Designing a minibinder against lumazine synthase

The binder covers a patch of loops, helix and a little strand on 6,7-dimethyl-8-ribityllumazine synthase from Bacteroidota. This surface is mostly polar and rich in acidic side chains, with a few basic and hydrophobic ones among them. The binder has 75 residues and meets it with two helices.

Target sequence: MSTTNLSNYDPTTIPDATGKRVALVVSEWNDQVTNSMAQGAIDTLKEYGVREEDLLVEYVPGSFELIYGCNRMLQTEELDAILAIGCIVQGETPHFDYLSQAVAVNLGKLNADTIDVPIIFGVLTTNTMEQATDRSGGKHGNKGIEAAVTALKLIGRFGK

Starting binder: DEEYERDAYHLKRAIRKLARVIAMYKAAKDSGSDSDENESLKRILIKSIERVLRIVAIYAEKLGPDFVIEVIKSV

Structure prediction before any mutation:
């Protein structure tokens, strides 16, 4: 049994994010999982000072479109971070490994090509839907919360 | 109204970011280094300058040039 909980973090290490602007790009595929991750991320960001009007949420049909959505937000909005939120479950598509790798590699390329806006990989890639549910607010925590904490740390360490 | 003030706030942030990224580029250029790492950094900084300029242009169109000039003077 995994001992890792995605929502387990030390609150005293999280910098204040008042005045910061964050975008979430959320895949509609497996929406009960992705909406739960997005809500966890939103709640966490608000807890540390991000105002509701500075949280931009954009929806895309599926996880491959996360690449387009993140790039569009990066190119058109003044942001401090972008969270890519998605869920890819083996058996939901016949090309699980291909899709998962394509999304991870191309979001990584977007992230590497920016100096000022980190792009956070909040994409679950699981063998079963139960594993995804467990990691989107279930017994293993919430990947969306983990992604938000990562964004907050990066904004505090490298942002202005 | 609130939308105008929010756009103005984000424009000011974008202009300050532009100034900072330009300063970073100048520092990398003036370092005299011709390493692969420094050339890669300069390329990324140029892309960032172009992106932030585009964002400034978007807000300038919405808010008008007189306001943009006023914001630049305040930065």
């Amino acid at each position: 049994m995994s001992t890792t909980n995605l929502s387990n973090y030390d609150p005293t290490t999280i910098p204040d994010a008042t005045g910061k602007r964050v975008a979430l790009v959320v895949s509609e595929w497996n929406d009960q999982v992705t909406n739960s991750m997005a809500q966890g991320a939103i709640d966490t960001l608000k807890e540390y000072g991000v105002r509701e009007e500075d949280l931009l949420v954009e929806y895309v049909p599926g996880s491959f479109e996360l690449i387009y959505g993140c790039n569009r937000m990066l190119q058109t909005e003044e942001l401090d971070a972008i969270l890519a939120i998605g869920c890819i479950v083996q058996g939901e598509t016949p090309h699980f490994d291909y899709l998962s790798q394509a999304v991870a590699v191309n979001l990584g390329k977007l992230n590497a090509d920016t100096i000022d806006v980190p792009i956070i990989f909040g994409v679950l890639t699981t063998n079963t839907m139960e594993q995804a549910t467990d990691r989107s607010g279930g017994k293993h925590g919430n990947k969306g919360i983990e992604a938000a904490v990562t964004a907050l740390k990066l904004i505090g360490r490298f942002g202005k | 109204d609130e939308e105008y003030e929010r756009d103005a706030y984000h424009l000011k942030r974008a202009i300050r970011k532009l100034a900072r990224v330009i300063a970073m580029y100048k520092a990398a250029k003036d370092s005299g280094s011709d390493s692969d790492e420094n050339e890669s950094l300069k390329r990324i900084l140029i892309k960032s300058i172009e992106r932030v300029l585009r964002i400034v242009a978007i807000y300038a169109e919405k808010l008008g040039p007189d306001f943009v000039i006023e914001v630049i003077k305040s930065v």

Every structure and binding outcome here is computed, and none is measured. Each trial changes the reference, meaning the best design so far, and is compared with it. Target residues are identified as such; all others belong to the binder.

1. Does H10W hurt or help binding to the target? It is predicted to help. On helix 1, histidine hydrogen-bonds to target R21 and D54 and rests against that arginine. Tryptophan gives up the hydrogen bonds but lies against both target R21 and E78, so its broader ring probably covers their side chains better. Elsewhere, I44 and I58 gain contact with target D113 and T76, respectively, while Y9 loses its hydrogen bond to the target G19 backbone. H10W is carried forward.

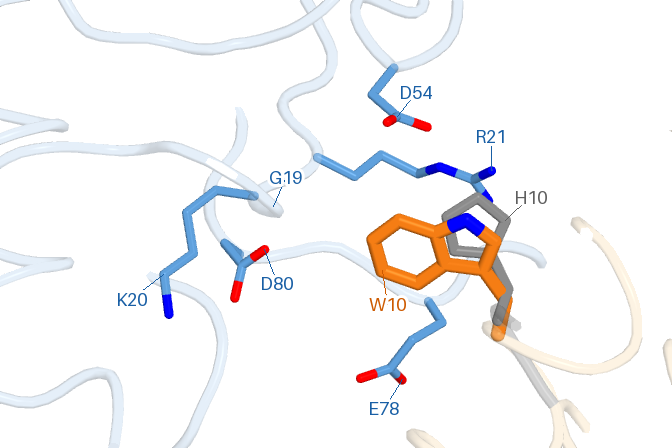
H10W beside target R21, D54 and E78, with the old side chain in gray, the new one in orange and target residues in blue. Here and below, any dashes link polar atoms that lie close in one sampled model; only those that persist from model to model count as bonds in the text.

2. Does A14H/R54Y/Y59H make the binder–target association less stable? Yes, the modelled association is far less stable. In the reference, A14 grazes target E78, R54 hydrogen-bonds to target Q75, and Y59 to target R21 and E77. The variant cannot be placed reliably, so crowding at position 14 and lost hydrogen bonds are only possible causes. The reference stays.

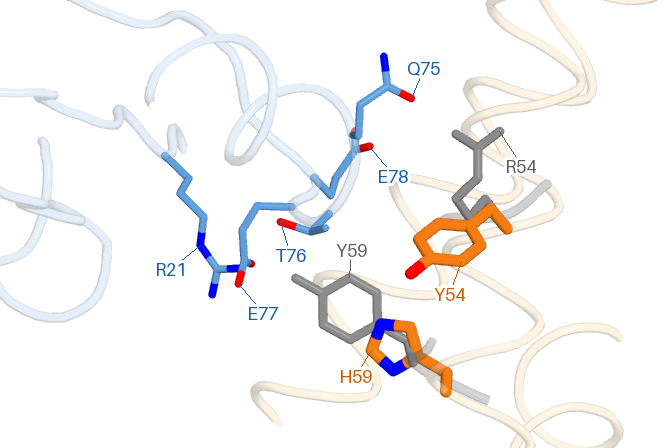
Y59H and R54Y, overlaid on the reference pose, near target R21, Q75 and E77.

3. Does I55P make the binder bind better? No, it is predicted to bind far worse. I55, on helix 2, sits against the target stretch from Q75 to E78, and the variant has no dependable bound arrangement. Proline lacks the backbone NH that a helix needs, so it may distort the helix as well as remove packing. I55 is retained.

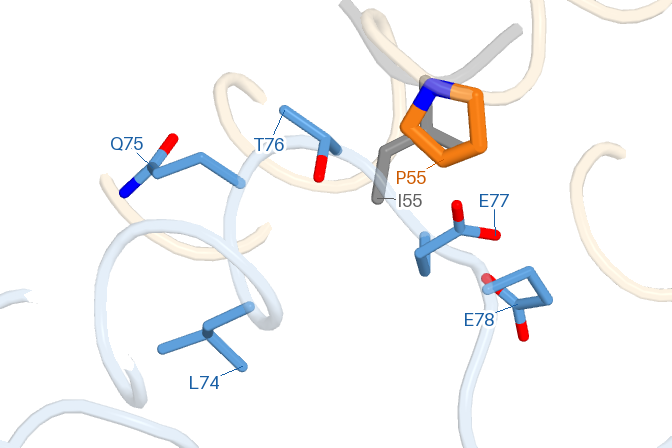
I55P beside target residues L74 to E78.

4. Would Y9T/R13H/K17E give a stronger or weaker binder? Much weaker, by prediction. Y9 only brushes target G19, but R13 forms salt bridges with target E78 and D80, and K17 with target E78 and D116. The new contacts are uncertain, though replacing positive charge with negative beside these acids is a likely cost. All three changes are dropped.

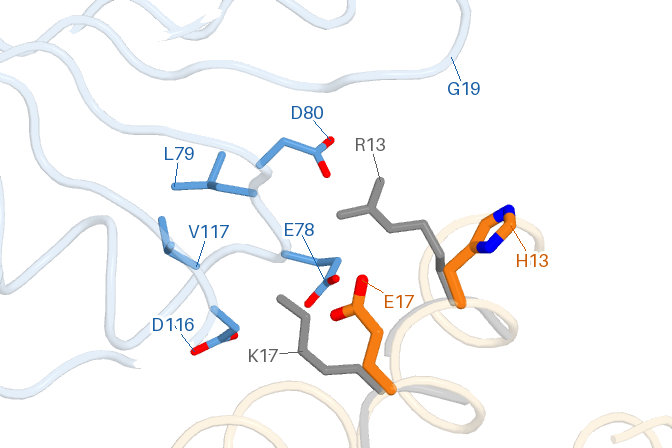
K17E and R13H, overlaid on the reference pose, near target E78, D80 and D116.

5. Is R51N a help or a hindrance? It helps predicted binding. On helix 2, arginine lies against target L74 and Q75 and pairs with target D116; asparagine keeps only the contact with target Q75. R20 now pairs with target D116, while K17 loses its bridge to target E78. A shorter side chain may let the helix settle more comfortably, but the contacts do not clearly explain the gain. R51N joins the reference.

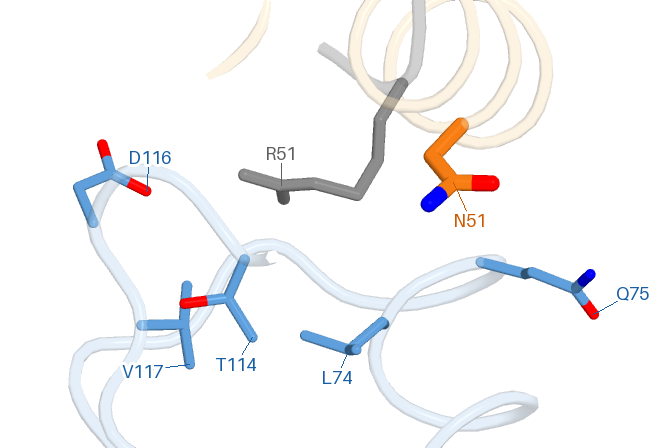
R51N with target L74, Q75 and D116.

6. Does R6L destabilize the association? Yes, computed stability falls sharply. Both side chains touch target E53 from helix 1, and leucine even removes a positive charge close to target R21. The contacts therefore leave this loss unexplained. R6 stays.

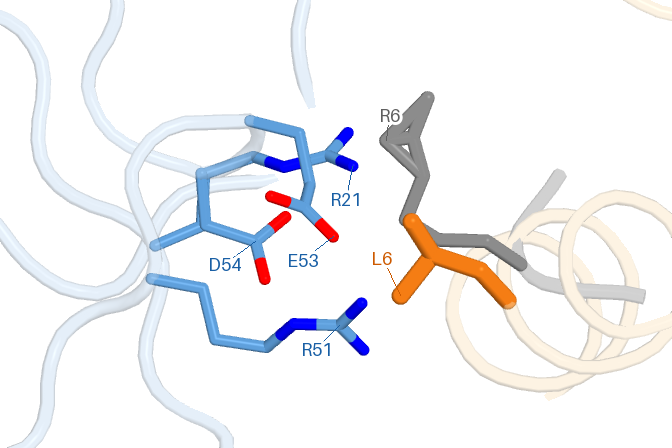
R6L with target R21, E53 and D54.

7. Does Y9R/W10R/K47I/N51R improve binding? No, predicted binding is far worse. R9, R10 and R51 form new salt bridges with target E53, D54 and D116, respectively, while I47 hardly reaches the target. However, position 10 loses its packing against target K20 and E78 and brings a like charge beside target R21, and the binder shifts. Losing the earlier gains from W10 and N51 plausibly outweighs the added bridges. The reference is unchanged.

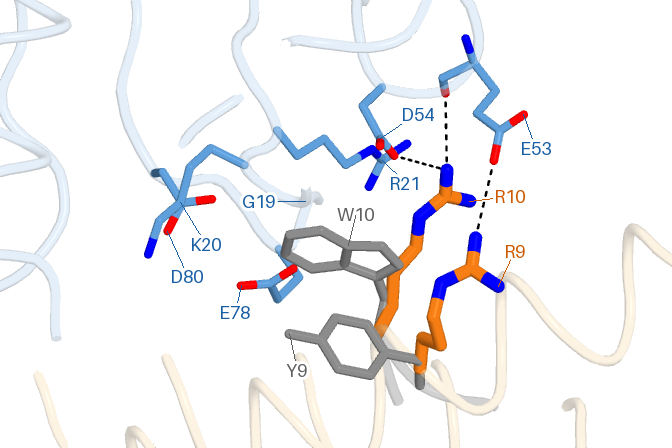
W10R and Y9R near target R21, E53, D54 and E78.

8. With I55V, is the binder stronger or weaker? Weaker, in the model. Valine still meets target T76 and E77 but, being a carbon smaller, loses isoleucine's contact with target Q75. This spot seems to need the longer reach, and I55 is kept.

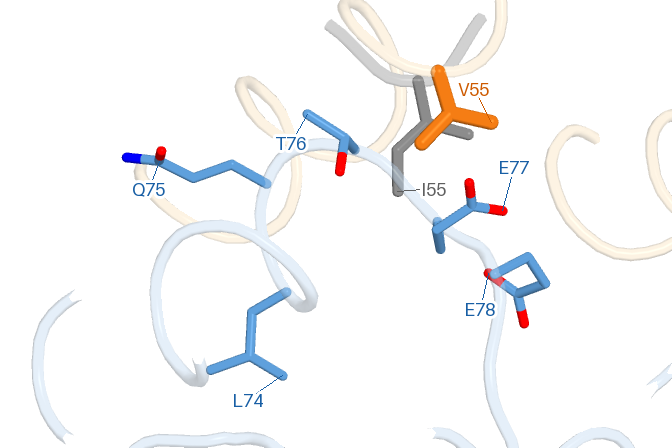
I55V with target Q75, T76 and E77.

9. Does R13K/A14M/S48N/R54I hurt or help? It is predicted to hurt badly. The changes replace R13, which bridges to target E78 and D80, and R54, which leans on target Q75. They also enlarge small residues next to target E78 and I115. No trustworthy placement emerges, and no single change can be blamed. None is adopted.

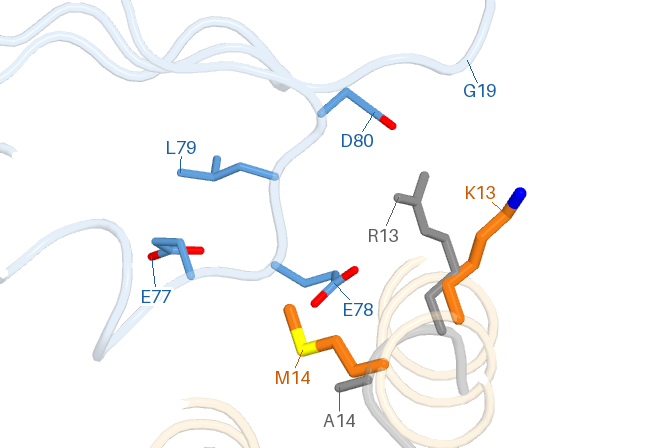
R13K and A14M, overlaid on the reference pose, near target E78 and D80.

10. Is the association less stable with S48N/V52K/L63H? No, it is predicted to be more stable. On helix 2, S48 scarcely meets target I115, whereas N48 hydrogen-bonds to the target D113 backbone and fits against target T114 and I115. V52 has no lasting contact, but K52 pairs with target D116 as K17 switches from that acid to target E78. Position 63 stays off the interface. N48 and K52 are the likelier contributors, though neither is tested alone. All three are carried forward.

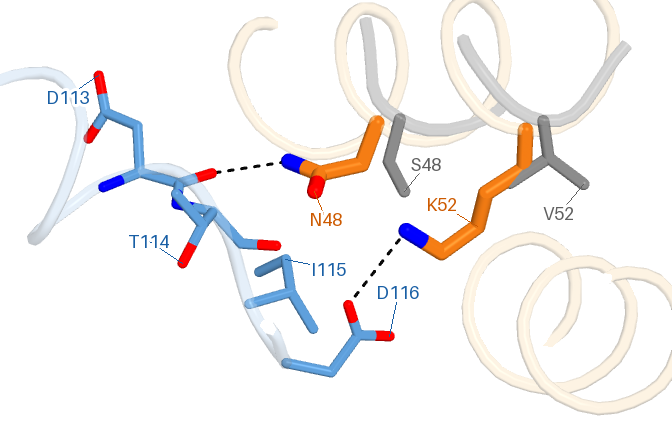
S48N and V52K beside target residues D113 to D116.

11. Does D1S/V21F/R54G/I58V make the binder hold the target better? Yes, predicted binding goes up. On helix 1, F21 lies against target I115 and D116, which valine only skims. G54 gives up most contact with target Q75 but removes a positive charge near target R72. V58 still touches target T76, and position 1 makes no steady contact. K47 gains a hydrogen bond to target N71, and K17 and K52 now each pair with target E78 and D116. Fuller packing and better charge matching may both contribute. This becomes the reference.

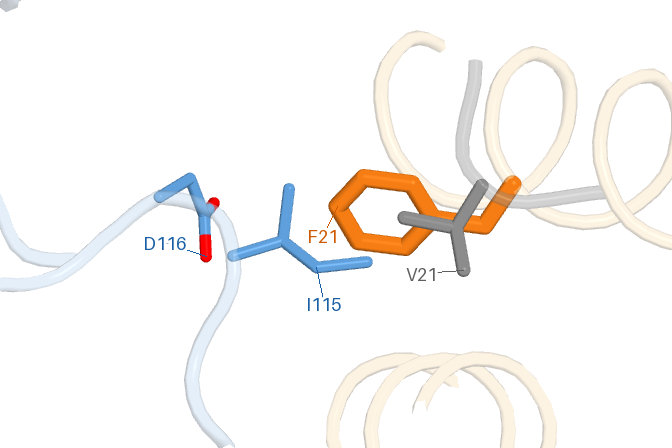
V21F with target I115 and D116.

12. Would A14S/F21Y/Y59R leave the binder stronger or weaker? Neither; predicted binding is comparable. S14 and Y21 turn packing against target E78 and D116, respectively, into hydrogen bonds. R59 pairs with target E77 but sits near the positive target R21. Meanwhile, R13 loses its bridge to target E78, and K17 and K52 lose theirs to target D116. Gains and losses appear to cancel, and the reference stands.

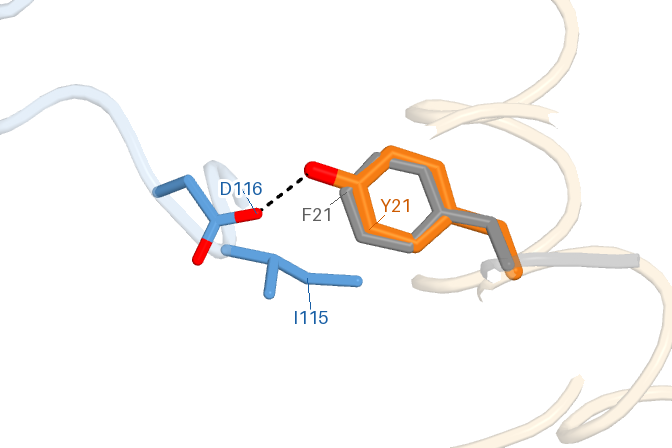
F21Y with target I115 and D116.

13. Does W10F/R13E/K17R/L45V help binding or harm it? It harms predicted binding. F10 keeps a ring against target R21 and E78, but E13 forfeits the bridges to target E78 and D80. R17 pairs only with target D116, and V45 nearly loses leucine's contact with target I115. Reversing the charge at position 13 is a plausible cause, though not an isolated one. The changes are discarded.

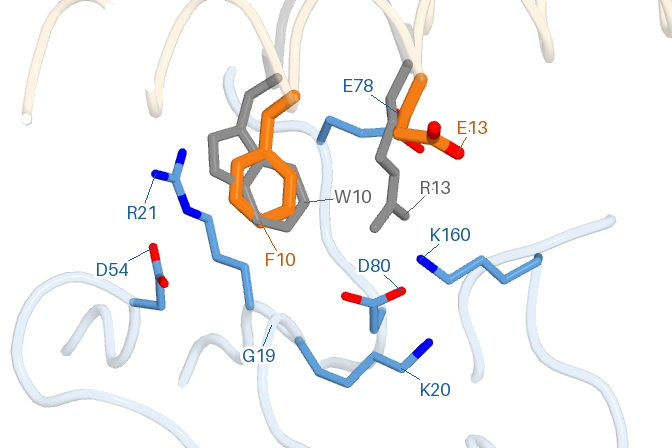
W10F and R13E near target R21, E78 and D80.

14. Does R13K/F21Y/N48T/V58I make the complex less stable? Yes, its computed stability drops. K13 keeps the positive charge but not the bridges to target E78 and D80. T48 still touches target I115 but loses the hydrogen bonds to the target backbone at D113 and I115. Y21 adds a hydrogen bond to target D116, and I58 stays against target T76. Side-chain shape may therefore matter as well as charge or polarity. The reference holds.

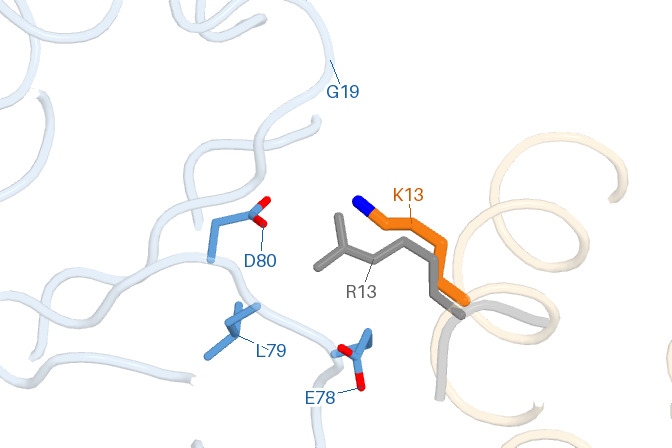
R13K with target G19, E78 and D80.

15. Is binding better with R6Y/W10N/F21E/I55H? No, it is expected to be far worse. In the reference, R6 touches target E53, W10 covers target R21 and E78, F21 meets target I115 and D116, and I55 lies along target Q75 to E78. Where the variant sits is unresolved, but lost hydrophobic packing and an acid beside target D116 could both be costly. Nothing is carried forward.

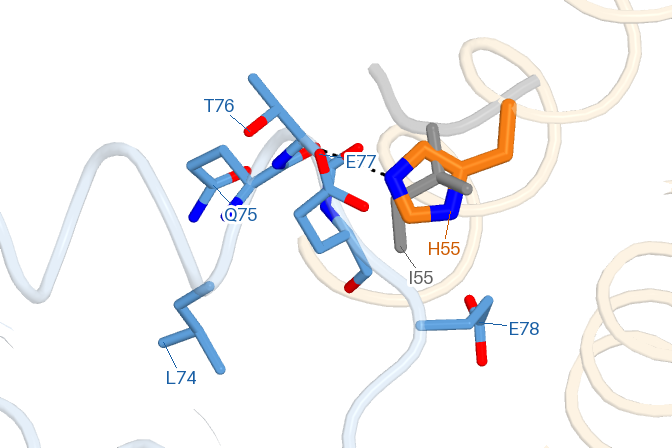
I55H beside target residues L74 to E78.

16. If R13L/F21L/K47Q is made, is the binder stronger or weaker? Far weaker, as modelled. Leucine cannot reproduce R13's bridges to target E78 and D80. The other changes remove the ring beside target I115 and replace the lysine bonded to target N71. With no reliable structure for the variant, their shares in the loss are unknown. The reference remains.

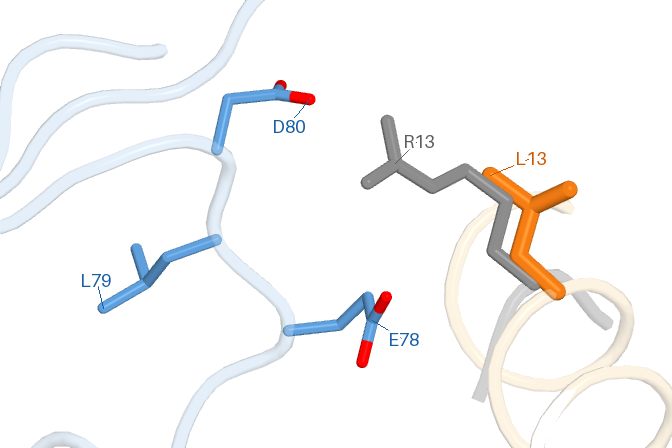
R13L, overlaid on the reference pose, near target E78, L79 and D80.

The best design overall comes from trial 11 and carries D1S/H10W/V21F/S48N/R51N/V52K/R54G/I58V/L63H. It is predicted to bind far better than the starting binder, and its interface is modelled with confidence.

Final binder: SEEYERDAYWLKRAIRKLARFIAMYKAAKDSGSDSDENESLKRILIKNIENKLGIVAVYAEKHGPDFVIEVIKSV

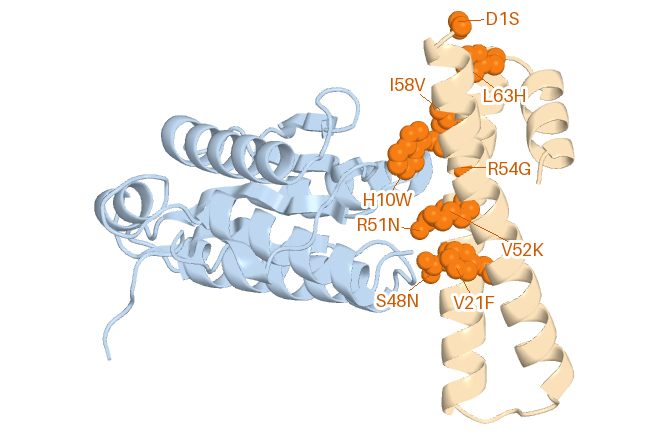
The whole final complex, with the target pale blue, the binder pale orange and side chains that differ from the start as orange spheres.

Against this target, the predictions favor positive side chains facing the acidic cluster: R13 at target E78 and D80, and K17 and K52 at target E78 and D116. Every variant lacking R13 fares worse, even with lysine there, although each carries other changes too. Around these charges, the predictions favor an aromatic ring at position 10 against target R21 and isoleucine at 55 along target Q75 to E78. Single changes also support asparagine over arginine at 51 and arginine over leucine at 6. At the target's D113 to D116 stretch, the best design combines hydrophobic F21, I44 and L45 with N48 bonded to the backbone, though F21 and N48 are supported only as parts of groups.

The predictions argue against proline or a smaller side chain at 55 and, less directly, against acids at 13, 17 or 21. They also discourage adding salt bridges or hydrogen bonds at the expense of packing and charge pairs already in place.